# Reading a nanobody interface with UreG, one mutant at a time

The target is urease accessory protein UreG: MEPIKIGVGGPVGAGKTMLVEKLTRHMADEISMAAITNDIYTKEDAKFLMTNGVLPEDRIIGVETGGCPHTAIREDTSMNSAAIEELKKLHPDLDLIFVESGGDNLAATFSPELVDFSIYIIDVAQGEKIPRKGGQGMIKSDLFIINKIDLAPYVHANLDVMASDTKVFRGNKPFIFTNLQDNTGLDEVIDWIKKNVLLTGLK

The starting binder is a nanobody (VHH): QVQLQESGGGLVQPGGSLRLSCAASGFLSKYNTLRWYRQAPGEEREFVAFITKLIGRTNYADSVKGRFTISRDNGKNTLYLQMNSLKPEDTAVYFCVARDKFDRSSWGQGTQVTVSS

Structure prediction before any mutation:
């Protein structure tokens, strides 16, 4: 039996680490969890998770990727694979691992050998037209999140336009509008995980 | 806080079977895994088996694998340990344990299992 791995990708500042923190805080009472973060030169995302006290420190591993964080989740997953194996040894009851990528430019995807499912998150502050860029992270992810929807009036973004553009590239694949600071949309993300990740194919 | 009460222990001959039960009351919602441990006289507590709450994934110590089965009742907050093909070395006090997201354990009082001719 293997723990399920969910990759969380997206640009710097979109809310990847906050998403992992919020999901962990709301789900860890019912499922045994761990997190792996990928940072270029520091372990700041791992430190954030530890400081917020959502999990014991030995359930959080920070990976320092150097100058190429996309490689660590795609072409050379050795550091993240080693982190997964360490977590499995320490926590035989582990059911779910989040693997948070370093920031990217909409192009990065997770290797299917590293994660079982992927979530890709962007935010409204990057502009109404960002779904039109059709980045592979957005297109290939199992769930797409458009965060910080409270900023839409201030950046003059029409969420209906963003939704329509998203459907052009994703077809029937799901996406969710969120404001993670106030938990708007968070229940929908949790429901998606429970129904589509935790209920399918687990043994 | 969760409160755990084991039952079903007793005296049994080698090769026999017992089914242990653990009734949970209180705030079991804060615990994501349930476990059985055992302790023989003069020895340290030994892991026997666990089951995870949401997914129901199980694992067993090598010494009991294939002979013991951990399970739970979805609606009744009850954990079970079915023990088959019992051996004298299975003689111990068996404890029910709940673990929370911070890996803190809440222990029951234990039930004695004695396997003897």
């Amino acid at each position: 039996m293997e723990p399920i791995k969910i990759g969380v990708g997206g640009p710097v500042g979109a809310g990847k680490t906050m998403l992992v923190e919020k999901l962990t805080r709301h789900m860890a009472d019912e499922i045994s969890m761990a997190a792996i973060t990928n940072d270029i030169y520091t372990k700041e995302d791992a430190k954030f998770l530890m400081t917020n006290g959502v999990l014991p420190e030995d359930r959080i591993i920070g990976v320092e990727t150097g100058g190429c964080p996309h490689t660590a989740i795609r072409e050379d997953t050795s550091m993240n694979s080693a982190a997964i194996e360490e977590l499995k040894k320490l926590h035989p009851d582990l059911d779910l691992i989040f693997v948070e990528s370093g920031g990217d430019n909409l192009a990065a995807t997770f290797s299917p050998e590293l994660v079982d499912f992927s979530i890709y998150i962007i935010d409204v502050a990057q502009g109404e037209k960002i779904p039109r860029k059709g980045g592979q992270g957005m297109i290939k992810s199992d769930l797409f999140i458009i965060n910080k929807i409270d900023l839409a009036p201030y950046v003059h973004a029409n969420l209906d336009v963003m939704a329509s553009d998203t459907k052009v590239f994703r077809g029937n694949k799901p996406f969710i509008f969120t404001n993670l600071q106030d938990n708007t949309g968070l229940d929908e993300v949790i429901d998606w995980i429970k129904k589509n990740v935790l209920l399918t194919g687990l043994k | 806080q969760v409160q755990l009460q084991e039952s079903g222990g007793g005296l049994v001959q080698p090769g026999g079977s017992l089914r242990l039960s653990c009734a949970a009351s209180g705030f079991l919602s804060k615990y994501n895994t349930l476990r059985w441990y055992r302790q023989a006289p003069g020895e340290e507590r030994e892991f026997v088996a666990f089951i995870t709450k949401l997914i129901g994934r199980t694992n067993y110590a090598d010494s009991v694998k294939g002979r013991f089965t951990i399970s739970r009742d979805n609606g009744k907050n009850t954990l079970y340990l079915q023990m088959n093909s019992l051996k004298p070395e299975d003689t111990a006090v068996y404890f029910c344990v709940a673990r929370d997201k911070f890996d803190r354990s809440s222990w029951g009082q234990g039930t004695q299992v004695t396997v003897s001719s």

Numbering runs sequentially along each chain, with no antibody scheme applied. All outcomes below are predictions drawn from computed structures of the complex, and nothing is measured.

The site on UreG is acidic and mostly loops: A28 to S32, G53 to R59, and H91 to D95. The chain ends and helical residues such as T24, R25 and T200 complete it.

At the start, binder CDR1 lies along target E30 to S32 and reaches target D93. CDR2 covers target E30, I31 and P92 to D95. In CDR3, binder K101 pairs with target D29, and binder F102 rests on target G53, L55 and P56. Each mutant is made from, and compared with, the best design so far, which I call the incumbent.

## 1. I55N/R57W

The I55N/R57W mutant is predicted to engage UreG far less strongly than the incumbent. In CDR2, binder I55 packs against target I31, D95 and L202, while binder R57 forms a salt bridge with target D95 and hydrogen bonds to the backbone of target P92 to L94. The mutant has no reliable pose. A polar amide replacing a hydrophobe could be responsible, as could the bulky indole.

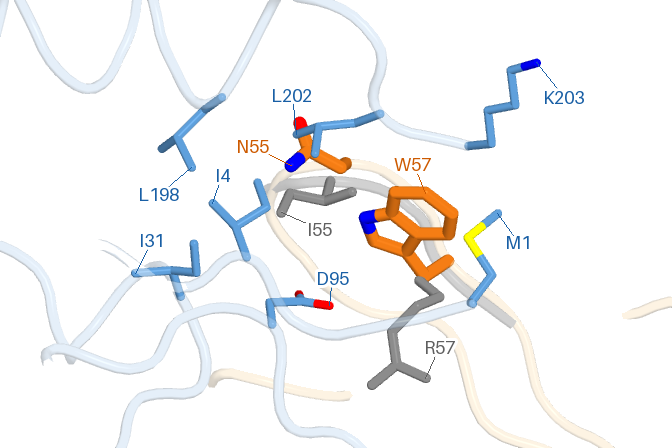
I55N/R57W laid onto the earlier pose, with old side chains gray, new ones orange, and target residues including M1, I31, D95 and L202 blue. Each close-up shows one of several predicted models, with close polar atoms joined by dashes; the text follows the consensus of the predictions, so the two can differ.

## 2. T52D/I55F

The model says T52D/I55F greatly weakens the interface. Binder T52 sits against target D93 and D95 and hydrogen bonds to the latter. The mutant cannot be placed with confidence, but a third carboxylate between those two would plausibly be repelled. The larger ring at binder position 55 may add crowding.

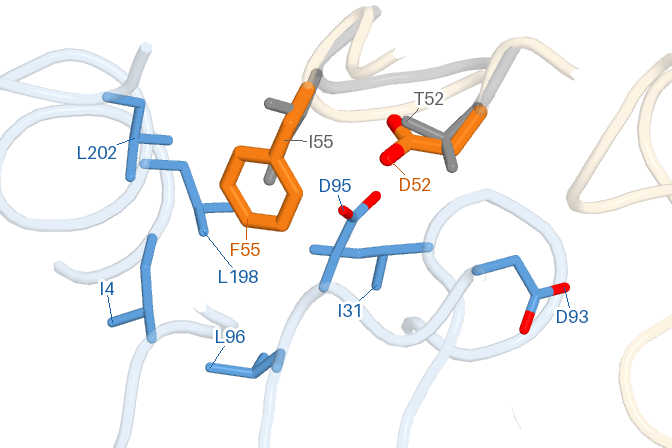
T52D/I55F overlaid on the earlier pose near target I31, D93, D95 and L202.

## 3. R57E/D103S

Relative to the incumbent, R57E/D103S is predicted to strongly disfavor complex formation. Both mutations remove a salt-bridging side chain: binder R57 pairs with target D95, and binder D103 with target R59. No trustworthy pose emerges. Serine might relieve repulsion from target D58 and D93, but glutamate would bring a new negative charge toward target D95.

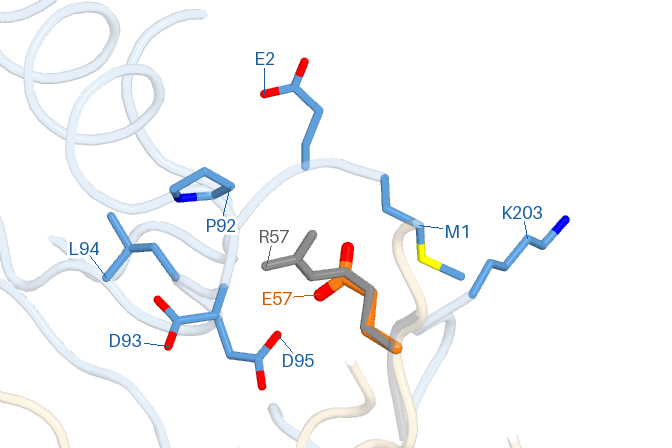
R57E superimposed on the earlier pose beside target M1 and P92 to D95.

## 4. I55V/K101R

The computed effect of I55V/K101R on binding is favorable, and this mutant becomes the incumbent. Binder R101 keeps lysine's salt bridge to target D29 and contact with target A28. It also packs against target R25 and hydrogen bonds to the backbone of target T24, R25 and V54, as suits a guanidinium group with several donors.

The shorter binder V55 gives up target I31, and binder K53 and R57 each lose a hydrogen bond to target backbone. Arginine looks the likelier source of the gain, though the pair does not isolate it.

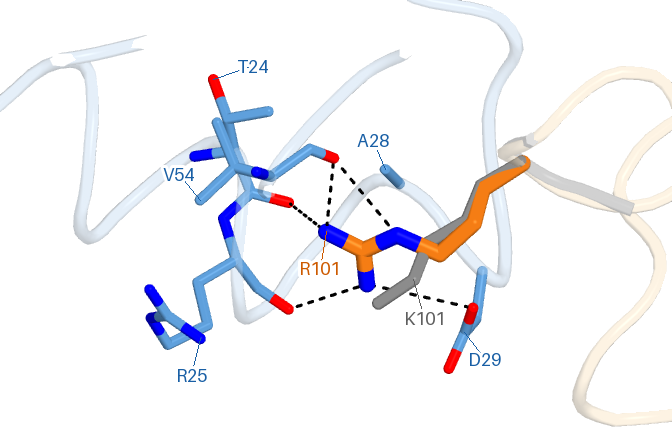
K101R among target T24, R25, A28, D29 and V54.

## 5. S29Y/R35E

Predicted affinity after S29Y/R35E stands far below the incumbent's. In CDR1, binder S29 only grazes target D29, whereas binder R35 makes a salt bridge with target D93. Reversing that charge is the obvious suspect, but without a dependable pose the large tyrosine cannot be excluded.

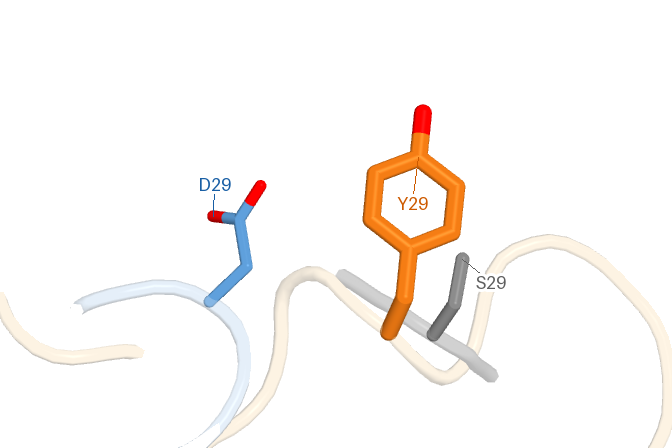
S29Y laid onto the earlier pose next to target D29.

## 6. G56Y/R101S

The G56Y/R101S mutant is expected to bind much less strongly than the incumbent. Binder G56 has no lasting target contact, though glycine may help CDR2 turn. Serine is too short to span the backbone groups and acid that binder R101 reaches. Either loss could matter, and the mutant's placement is uncertain.

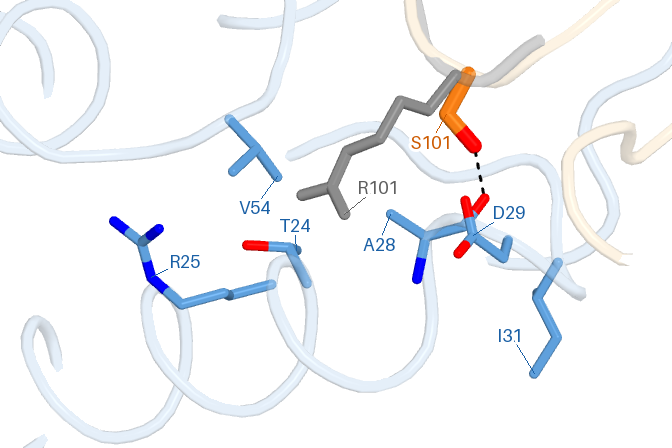
R101S with target T24, R25, A28, D29 and V54.

## 7. T33F/R101Q

In the model, T33F/R101Q weakens the interface severely. Phenylalanine removes the hydroxyl with which binder T33 hydrogen bonds to target D93, and adds considerable bulk. Glutamine at binder 101 can still donate hydrogen bonds but offers target D29 no charge. There is no reliable complex to show which matters more.

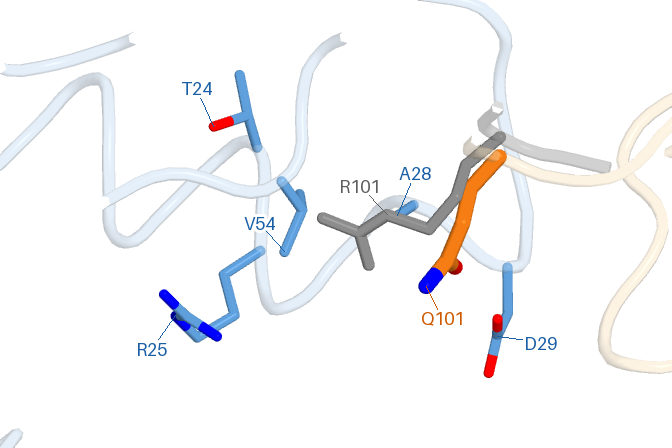
R101Q alongside target T24, R25, A28, D29 and V54.

## 8. F50L/R101M

Compared with the incumbent, F50L/R101M seems to make the modelled complex far less favorable. Binder L50 touches target P92 and D93 as phenylalanine does. Binder M101 settles against target A28, S32, L55 and R59, its backbone hydrogen bonding to the last, but arginine's salt bridge and hydrogen bonds are gone. Binder D103 also loses its salt bridge, and binder T33 its hydrogen bond. Hydrophobic packing appears a poor substitute for this polar network, although F50L may contribute.

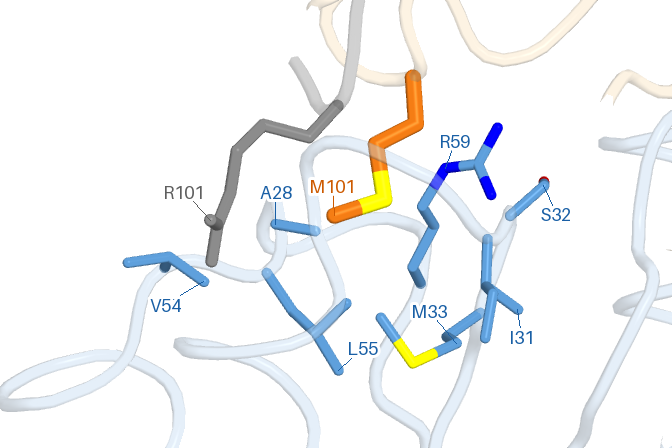
R101M amid target A28, S32, L55 and R59.

## 9. N32H/S105N

For N32H/S105N the predicted effect on binding is favorable, so both mutations carry forward. Binder H32 keeps the packing against target E30, I31 and S32. Asparagine's hydrogen bond to the backbone of target A28 gives way to backbone-to-backbone bonds from binder Y31 and H32 to target D29. Binder K53 gains contact with target E30, and binder R101 now packs against target D29.

Binder position 105 makes no steady contact before or after. That suggests a better-seated CDR1, without ruling out an indirect effect of S105N.

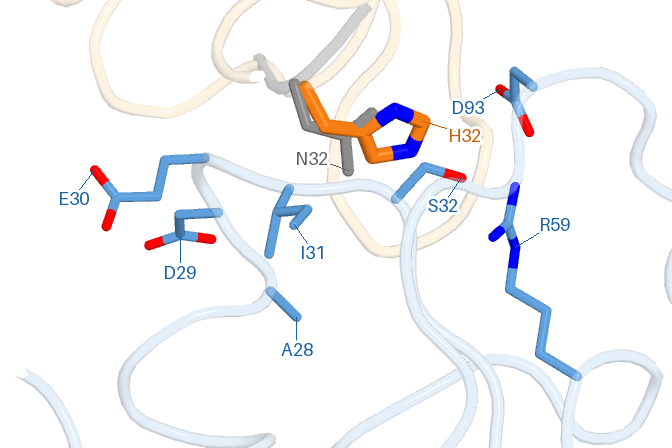
N32H with target A28 to S32, R59 and D93.

## 10. F50Y/R101Y

Computed affinity after F50Y/R101Y falls far below the incumbent's. Binder F50, which lies against target P92 and D93, gains a hydroxyl. Binder 101 trades a flexible, charged donor for a rigid, neutral ring. The model finds no convincing pose, which fits a need for positive charge near target D29 but does not clear F50Y.

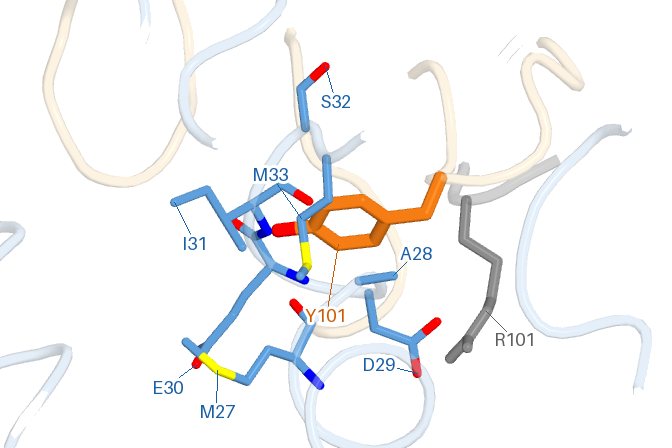
R101Y overlaid on the earlier pose along target M27 to M33.

## 11. K30R/R99H

The K30R/R99H mutant is predicted to engage UreG about as strongly as the incumbent, which stays. Binder K30 has a salt bridge to target D29, which arginine merely brushes. Binder 99 hardly reaches target D93 in either form. Binder H32 loses its backbone bond, while binder T33 and L54 gain packing on target D93 and E30, respectively. Either these changes cancel or the salt bridge contributes little.

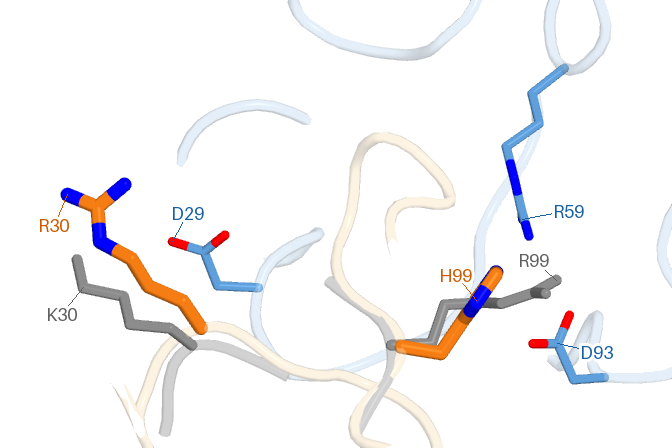
K30R/R99H near target D29, R59 and D93.

## 12. K53N/R57Y

The model says K53N/R57Y leaves a much weaker interface. Binder K53 rests against target E30, and binder R57 bonds to target D95 and the backbone before it. The mutant strips two positive charges from CDR2 opposite an acidic surface and, like mutant 1, puts an aromatic ring at binder 57. With no settled pose, both explanations remain guesses.

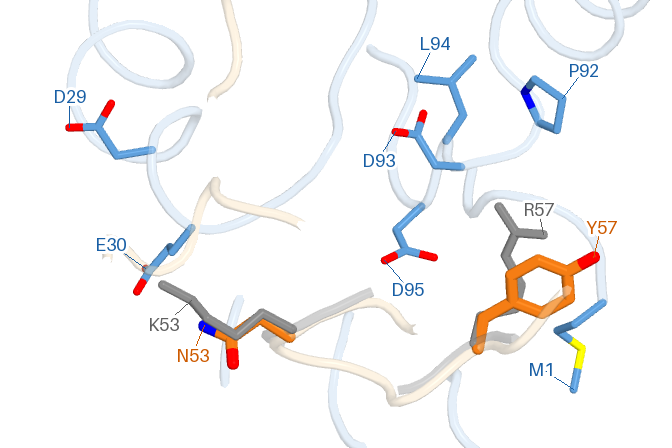
K53N/R57Y superimposed on the earlier pose near target M1, E30 and P92 to D95.

## 13. Y31E/T52P

Relative to the incumbent, Y31E/T52P is computed to disfavor complex formation heavily. Binder Y31 bonds to target D29 through the backbone, so glutamate could keep that bond but would bring like charges together. Proline removes the hydroxyl that binder T52 offers target D95 and may distort CDR2. The predicted pose is too uncertain to confirm either idea.

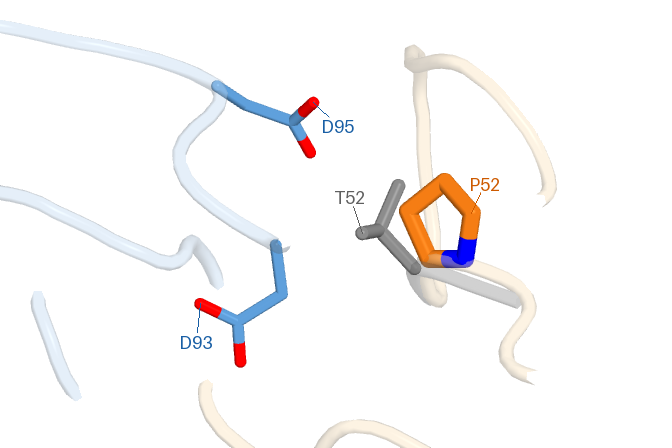
T52P laid onto the earlier pose beside target D93 and D95.

## 14. K30G/H32N

The modelled effect of K30G/H32N on binding is unfavorable. Glycine removes the salt bridge from binder 30 to target D29. Binder N32 returns to its original hydrogen bond with target A28, and the backbone bonds from binder 31 and 32 to target D29 disappear. This partial reversal of mutant 9 supports histidine at 32, though glycine could also loosen the loop.

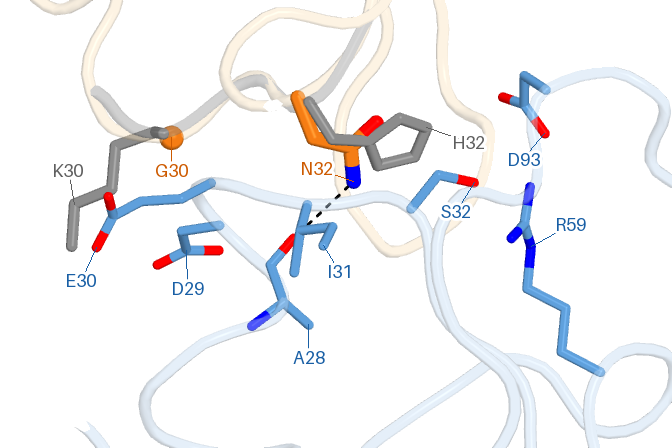
K30G/H32N with target A28 to S32, R59 and D93.

## 15. T33S/R57T

Predicted affinity after T33S/R57T stands above the incumbent's, and this mutant takes its place. Binder T57 still touches target M1 and hydrogen bonds to target D95, replacing arginine's salt bridge and bonds to the backbone. Binder S33 barely reaches target D93. Binder K30 trades its salt bridge for packing, and binder H32 loses its backbone bond and its contact with target E30.

These are mostly losses, so the contacts do not explain the gain. Possibly a compact donor at binder 57 satisfies target D95 while giving up less flexibility than arginine.

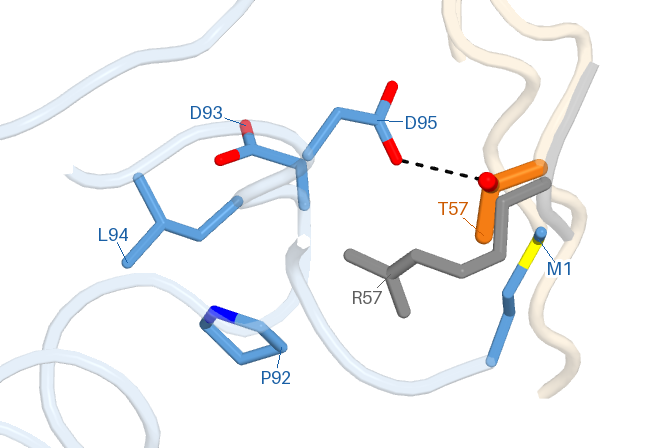
R57T next to target M1 and P92 to D95.

## 16. H32Y/F102H

The H32Y/F102H mutant is expected to engage UreG far less strongly than the incumbent. Binder Y32 adds hydrogen bonds to target R59 and D93, and CDR2 gains contacts too. However, binder H102 only skims target V54 and P56, where phenylalanine packs against target G53, L55 and P56. Binder Y31 and R101 each lose a bond to target backbone. The lost hydrophobic packing may outweigh the new bonds, or tyrosine may displace CDR1.

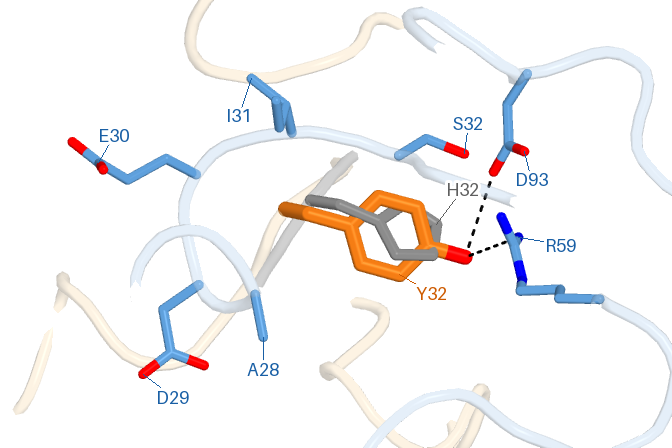
H32Y among target A28 to S32, R59 and D93.

## 17. H32R/R99Y

According to the model, H32R/R99Y weakens the interface sharply. Binder R32 still packs against target I31 and S32 and gains a salt bridge to target D93, but it comes close to the positive target R59. Binder Y99 makes no steady contact, and binder K30 and Y31 lose their hold on target D29. Repulsion and a shifted CDR1 may cost more than the salt bridge returns.

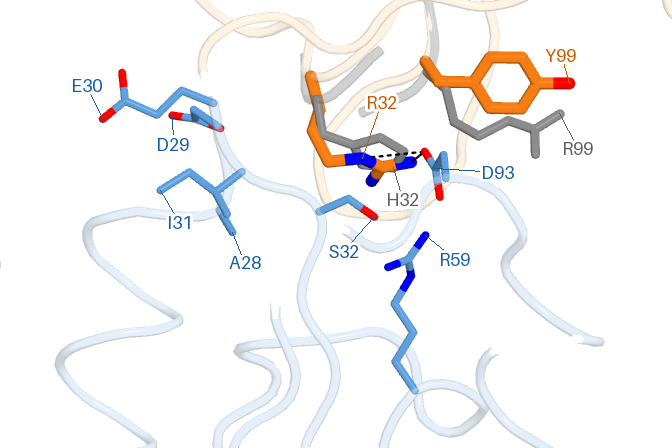
H32R/R99Y near target D29, I31, S32, R59 and D93.

## 18. K30R/T52K

Against the incumbent, K30R/T52K is predicted to strongly disfavor complex formation. Binder K52 replaces threonine's hydrogen bond to target D95 with a salt bridge and bonds to the backbone of target D93 and L94. Yet binder R30 scarcely meets target D29, and binder Y31, K53 and V55 each lose a contact. K30R is tolerated in mutant 11, in a different background, so I suspect the long lysine pushes its neighbors off the surface.

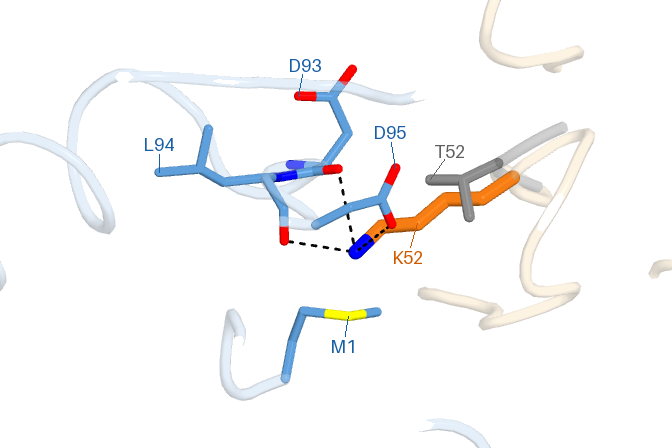
T52K beside target M1, D93, L94 and D95.

## The best design

Mutant 15 is the best overall and is predicted to bind far better than the start. It carries N32H/T33S/I55V/R57T/K101R/S105N, and its interface is modelled with confidence.

Its sequence is: QVQLQESGGGLVQPGGSLRLSCAASGFLSKYHSLRWYRQAPGEEREFVAFITKLVGTTNYADSVKGRFTISRDNGKNTLYLQMNSLKPEDTAVYFCVARDRFDRNSWGQGTQVTVSS

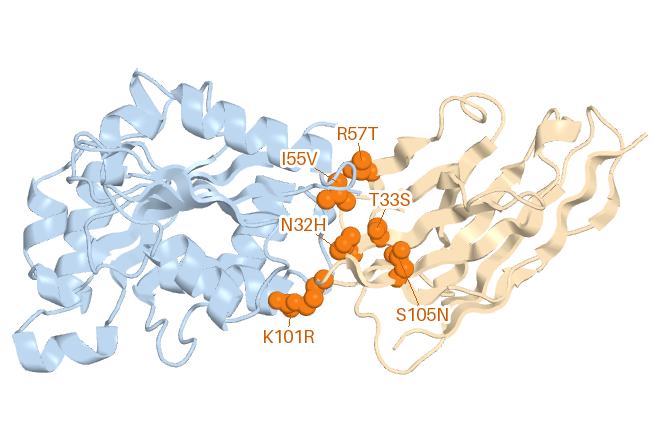
The whole final complex, with UreG pale blue, the binder pale orange, and side chains that differ from the start as orange spheres.

## What UreG wants from a binder

Every mutant changes two residues, so single-position preferences are inferences. In CDR3, the predictions favor arginine at binder 101, pairing with target D29 while bonding to the backbone of target T24, R25 and V54. Every mutant with a neutral residue there fares far worse. Beside it, they favor phenylalanine at binder 102 against target G53, L55 and P56.

Around target D93 and D95, they favor a positive charge at binder 35 and small hydroxyl donors at binder 52 and 57, with hydrophobic packing from binder F50, L54 and V55. In CDR1, they favor histidine at binder 32 against target I31 and S32, with the backbone of binder Y31 bonded to target D29.

The predictions argue against acids at binder 31, 35, 52 and 57, aromatics at 57, and larger residues at 32 and 52. Even on this acidic surface, an added positive charge seems to help only if it fits without disturbing neighboring contacts.